Researcher: The target is Copper resistance protein B from Rhodobacterales: MPTLFLEEVQKRPKMKSSIFRKTSAACILAFSLSQSGAAAENASNPLSKGRNTDLRIQHTDGNSGEKTDYFIDGAFMALDNLKIKYELHYNNISANGMSSSDWEKALVKLIYFPTEGLLNETWGYRAAVGLDWIVEFGNDDQGIGTGSDQLGPFVGVAFGNQDTGLSLIPLVQHFFDYNGDTDISQTALRLIALQPFATDYWAKLDLKVPYDWEEDAWSGSAEVQIGYNINEGIAVYGEALLGIGGNRSFDEGFGVGLRFRY

The starting nanobody is: EVQLVESGGRLVRTGGSLRLSCAASGRTFSIAKMGWFRQAPGKEREVVAAINWRGDSTWHADFVKGRFTISRDNAKNTVYLQMNSLKPEDTAVYYCAALAVTRGGGFTLYWGQGTQVTVSS

Computed backbone of the complex, before any changes:
Amino acid sequence: MPTLFLEEVQKRPKMKSSIFRKTSAACILAFSLSQSGAAAENASNPLSKGRNTDLRIQHTDGNSGEKTDYFIDGAFMALDNLKIKYELHYNNISANGMSSSDWEKALVKLIYFPTEGLLNETWGYRAAVGLDWIVEFGNDDQGIGTGSDQLGPFVGVAFGNQDTGLSLIPLVQHFFDYNGDTDISQTALRLIALQPFATDYWAKLDLKVPYDWEEDAWSGSAEVQIGYNINEGIAVYGEALLGIGGNRSFDEGFGVGLRFRY
Amino acid sequence: EVQLVESGGRLVRTGGSLRLSCAASGRTFSIAKMGWFRQAPGKEREVVAAINWRGDSTWHADFVKGRFTISRDNAKNTVYLQMNSLKPEDTAVYYCAALAVTRGGGFTLYWGQGTQVTVSS
């Protein structure tokens, strides 16, 4: 009986959802156990309910040159069904000896979880609607950032397999500018697969396929992440990034992250 | 998209001077930096000088410091390379380049077609 071994690595919060009082308690407990004792929901799942702050570096190369993005990436629950994510980004870019370094943007994301439950004894779900708010620091005159503030409404669903711990997370998001000189209109499909393995490890695949309505062009990217939980409060991970398609913004890249849980 | 057209390349004697021009057109508001590169026969293309499209920051490679000066005229969307005290080693095709931002927060580098500079002894 999987529920009898409870996620022992981290304390998990008791389920508190008015929508899911009776059947939801069993479903959410089972979902929490397969996802970990809860504080242990993996923050690499964007629709998880954990709290974290990550220190991250990502480096990408392409025909136009290379970019190194240094950023903080974190999240906390403001309500039982409302998640706030935040990011702050500093870039270094270089193109054949012409380079710049400066702050790029801050991002705040609000994510509301209207419903969650079981589809069957094997699969659970969590629906989400959210809004990204991107504030640029105006360093596009150095080649850093888009030059426009944006809003990005999205919808998504996380599906969790209670037996394997696999999460599958399809999302659709639309970005548009509201302030600045660059016209932005982009719709992106995103598919995430996340699988815990070997007790303290996880693997993540993150596929993004944006369509740029201003350029009438598709692009794409894939990220593979392997992570390791050092203990209940600290994890590390590495990433490989691949650009896809003729309009891709980079060819390849890598990243590392250090995660602190609270 | 940004388009770049170089001009001014020609034959000059050692010790002479020459000014190259590069006119930018298209989405010039997206340009962050402009630069000059050169490629001698059988050698790799190398950066010579760069200038921010806004502001006053410039950079020059060590092998041209004191001899070459990059400048710009924003009213004409043009960048210049003033080349003084020319040496036969400066013989190359000179390319204008523009570093421009993209809508996704990345960047791209646009190239001109090049202009030939030949320095005779």

Modeller: Every structure and change in binding here is a prediction, not a measurement.

Researcher: Numbering sequentially along each chain, which way does the binder replacement V101I, in CDR3, shift affinity?

Modeller: Sharply downward, by prediction, so the starting design remains the reference. V101 rests against target D140 and G143, whereas the isoleucine variant has no reliable pose. Isoleucine adds only one carbon, which suggests there is little spare room.

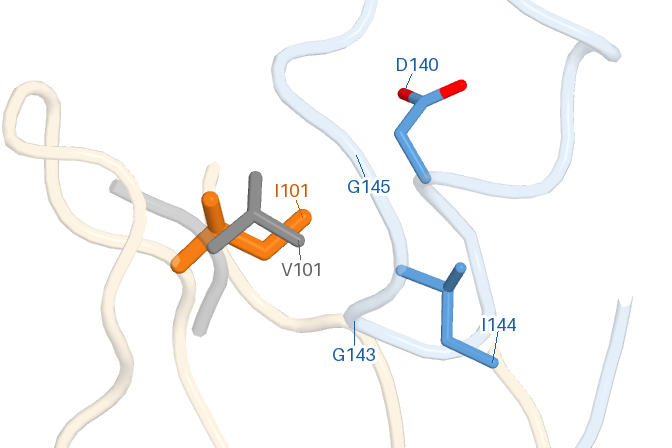
V101I beside target D140, G143, I144 and G145, with the old side chain gray, the new one orange and target residues blue. Here and below, any dashes link polar atoms that lie close in one sampled model; the description keeps to bonds found in a majority of the models.

Researcher: Does T108A, also in CDR3, leave binding intact?

Modeller: No, it impairs predicted binding. T108 hydrogen-bonds to target S64, and the alanine variant cannot be placed with confidence. Losing the hydroxyl that makes this bond is the likely cost.

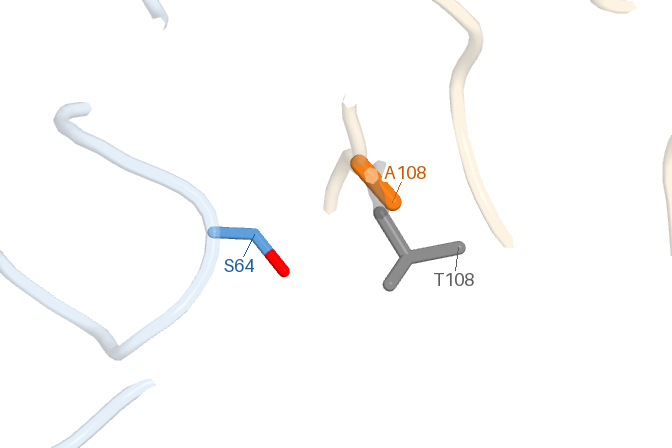
T108A with target S64.

Researcher: Would G35D, in CDR1, outcompete the reference?

Modeller: No, it is expected to lose heavily. G35 just grazes target M98, and with aspartate no dependable complex emerges. A charged group probably fits poorly so near a nonpolar methionine.

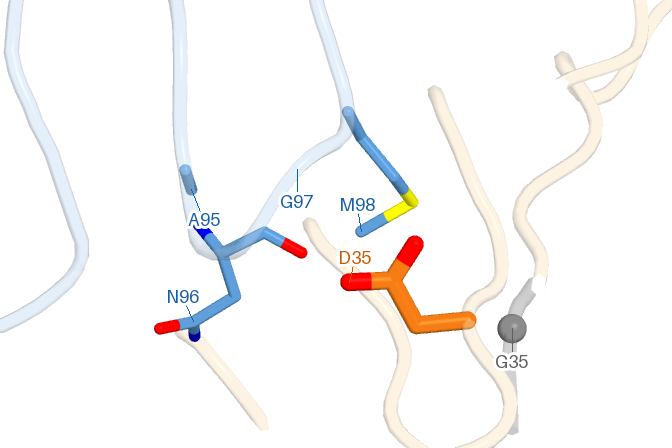
G35D with target A95, N96, G97 and M98.

Researcher: Does L109Y, in CDR3, reduce binding?

Modeller: Yes, modelled binding falls greatly. L109 lies against target A95 and N96 while its backbone hydrogen-bonds to target S64. The variant's placement is uncertain, perhaps because the larger ring is hard to accommodate in this design.

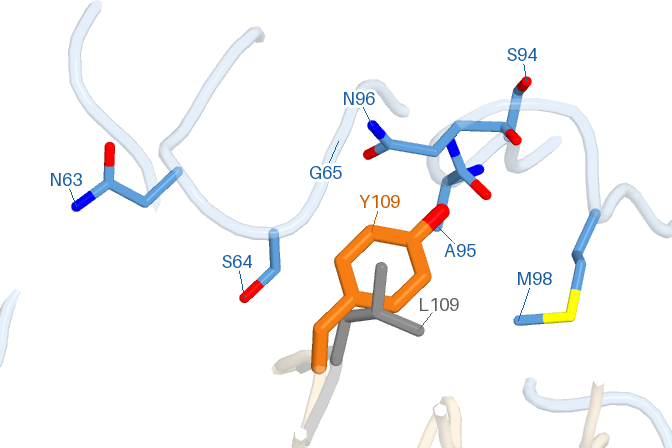
L109Y laid onto the earlier design's pose, near target S64, A95, N96 and M98.

Researcher: In which direction does G105L, in CDR3, move affinity?

Modeller: Downward, with a large predicted drop. The backbone of G105 hydrogen-bonds to target K67, but the leucine variant finds no convincing pose. The loop may need glycine's small size or backbone freedom to make that bond.

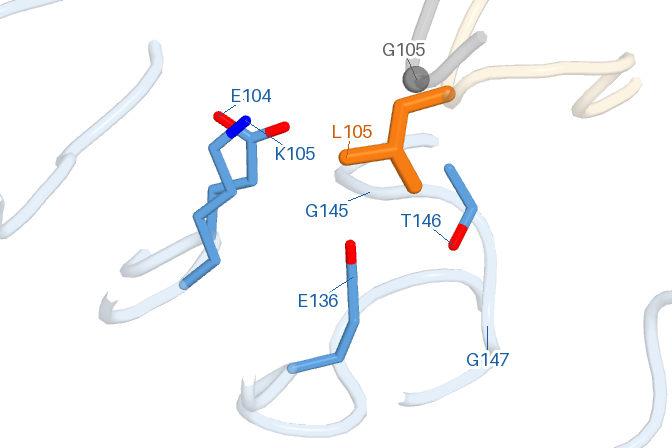
G105L laid onto the earlier design's pose, near target E104, K105, E136 and T146.

Researcher: Does binding survive L109I in CDR3 intact?

Modeller: No, it is predicted to suffer badly. Leucine's contacts with target S64, A95 and N96 give way to an unresolved interface. Isoleucine is the same size but branches nearer the backbone, so shape seems to matter beyond hydrophobicity.

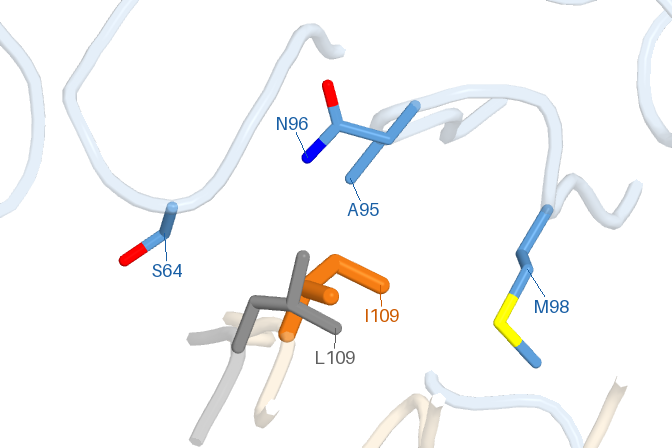
L109I with target S64, A95, N96 and M98.

Researcher: Would the CDR3 variant G105Q beat the reference to the target?

Modeller: No, the prediction has it losing. No trustworthy pose shows whether the backbone bond to target K67 survives. Polar glutamine is disfavored along with leucine, which points to bulk or backbone restriction as the problem.

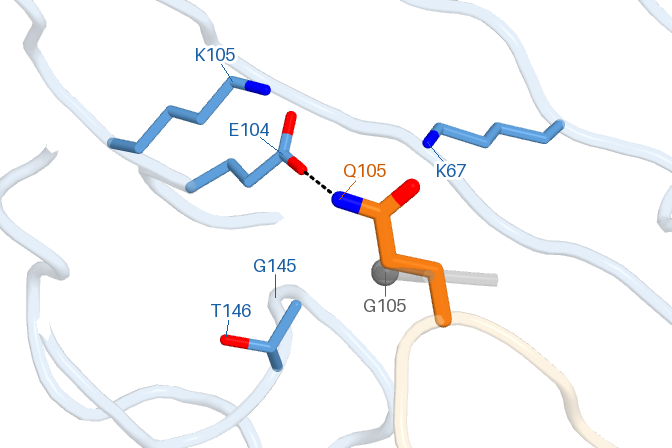
G105Q with target K67, E104, K105, G145 and T146.

Researcher: Does G106S, next along the loop, weaken binding?

Modeller: Yes, computed binding weakens. G106 only brushes target G143, and the serine variant's position is unclear. So faint a contact does not explain the loss, though glycine may permit a turn that serine resists.

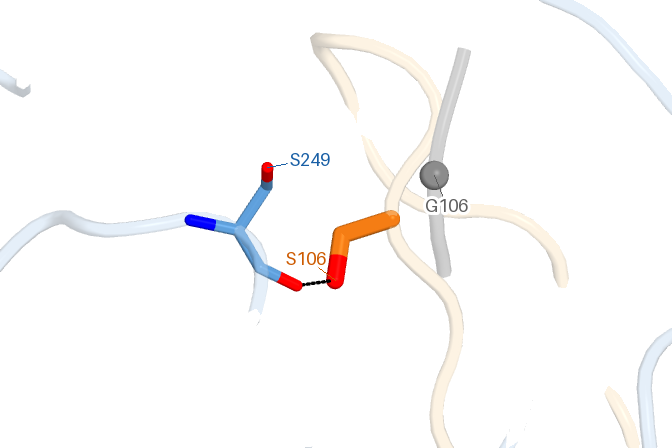
G106S with target S249.

Researcher: Where does G105M, in CDR3, send affinity?

Modeller: Steeply downward, the prediction says. Where glycine bonds to target K67, methionine yields no credible arrangement. Even a flexible, unbranched side chain fares poorly, strengthening the inference that this position needs glycine.

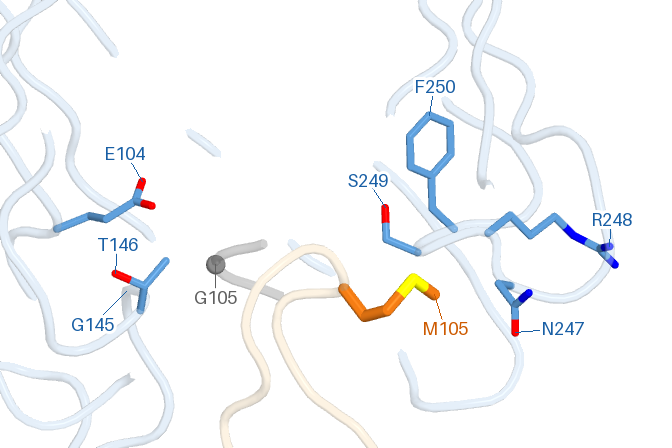
G105M laid onto the earlier design's pose, near target E104, T146, N247 and S249.

Researcher: Does A32L, in CDR1, preserve binding?

Modeller: No, predicted binding is severely impaired. A32 sits against target Q142, and the leucine variant has no well-defined pose. Its extra bulk may keep CDR1 from approaching that short helical stretch.

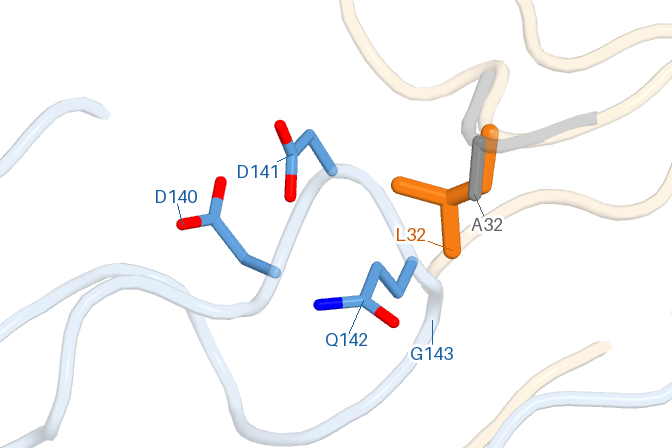
A32L with target D140, D141, Q142 and G143.

Researcher: Would G104N, in CDR3, outcompete the reference?

Modeller: Yes, it is expected to win by a wide margin, and it becomes the reference. G104 hardly reaches target T146, whereas N104 hydrogen-bonds to the backbone of target N247. A short amide suits a loop with exposed backbone groups.

The pose also shifts. Binder S30 gains hydrogen bonds to the backbone of target G143 and G145, and binder I31 bonds backbone to backbone with target D141. Binder F37 loses contact with target N96, as does binder V101 with target D140 and G143. The gain may reflect this rearrangement as well as asparagine's own bond.

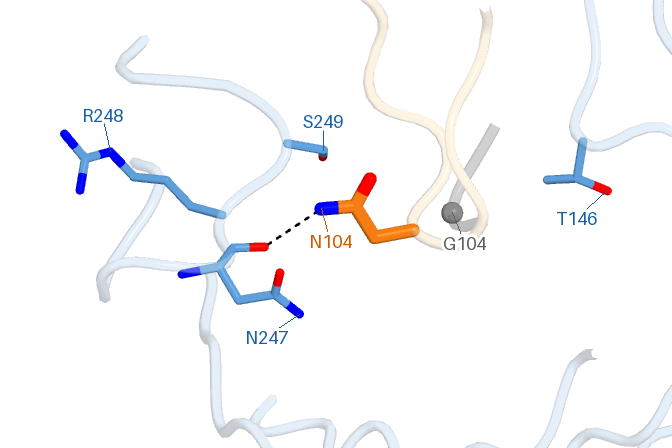
G104N with target T146, N247, R248 and S249.

Researcher: With N104 in the binder, does L109Y reduce binding?

Modeller: Yes, modelled binding declines, so leucine stays. Tyrosine keeps leucine's contacts with target A95 and N96 and adds a backbone hydrogen bond to target S64. The binder moves, bringing its A32, F37 and V47 against target D141, N96 and M98, respectively. However, the bonds that binder S30 and I31 gained with G104N disappear, and that may outweigh the added contacts.

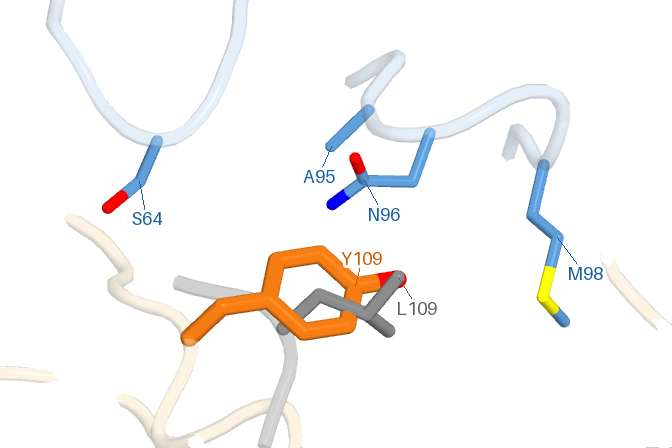
L109Y with target S64, A95, N96 and M98.

Researcher: Which way does L99S, in CDR3, shift affinity?

Modeller: Far downward, by prediction. Binder L99 nestles against target I93, M98 and S99, while the serine variant cannot be positioned reliably. A small polar side chain probably leaves this largely nonpolar patch uncovered.

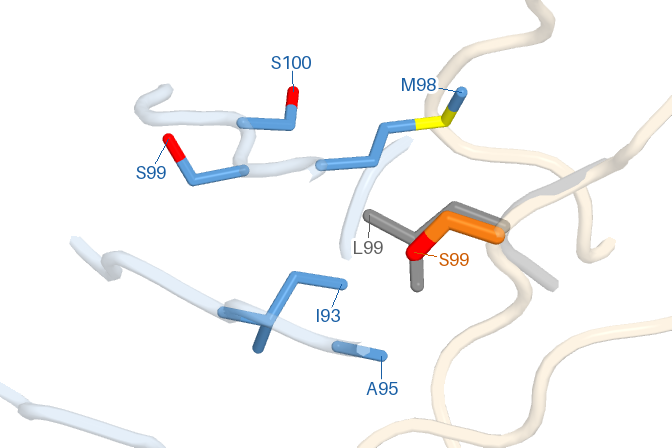
L99S laid onto the earlier design's pose, near target I93, A95, M98, S99 and S100.

Researcher: Does I31R, in CDR1, leave binding intact?

Modeller: Yes, and it improves predicted binding, so it is kept alongside G104N. I31 makes backbone-to-backbone hydrogen bonds with target D141 and G143, whereas R31 merely skims D141. Arginine's own contacts therefore do not explain the gain.

The benefit may come from a shifted pose. Binder K33 gains a hydrogen bond to target S100 and a backbone-to-backbone bond with target D141, and binder F37 meets target N96 again. In exchange, binder S30 loses its bonds to target G143 and G145, and binder A32 its backbone bond with target G143.

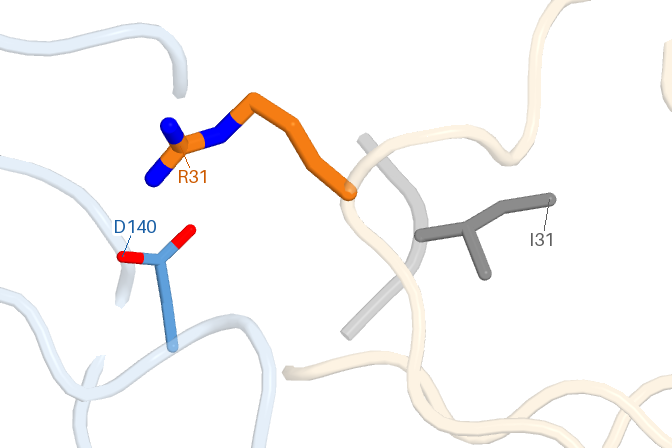
I31R near target D140, with the I31 binder laid onto the variant's pose.

Researcher: Which design is best overall?

Modeller: The one carrying G104N and I31R, which has a confidently modelled interface and far better predicted binding than the start: EVQLVESGGRLVRTGGSLRLSCAASGRTFSRAKMGWFRQAPGKEREVVAAINWRGDSTWHADFVKGRFTISRDNAKNTVYLQMNSLKPEDTAVYYCAALAVTRNGGFTLYWGQGTQVTVSS

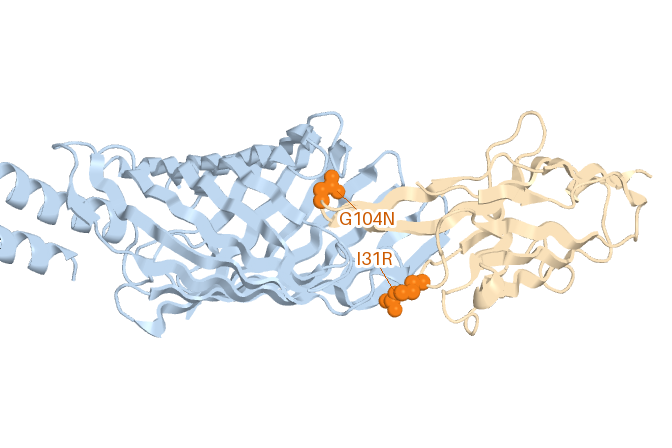
The whole final complex, with the target pale blue, the binder pale orange and the side chains from G104N and I31R as orange spheres.

Researcher: What does this target want from a binder?

Modeller: The predictions favor well-fitted nonpolar side chains along the target stretch from I93 to M98. Binder F107 covers target I93 to A95 as well as S64 to E66, binder L109 and F37 meet target N96, and binder L99 and A50 meet target M98. Elsewhere, binder V101 lies along target D140 and G143 to T146.

Around that packing, they favor specific polar partners: binder N104 for the backbone of target N247, binder T108 for target S64, and binder R103 for a salt bridge with target E215. Binder K33 bonds to target S99, S100 and D141, and binder W53 also bonds to D141. Arginine is preferred to isoleucine at binder position 31, apparently indirectly.

Within the binder, the predictions favor keeping glycine at 35, 105 and 106, although the glycine at 104 is better replaced by asparagine. They argue against more bulk at 32 or 101, isoleucine or tyrosine at 109, serine at 99, and removing the hydroxyl at 108.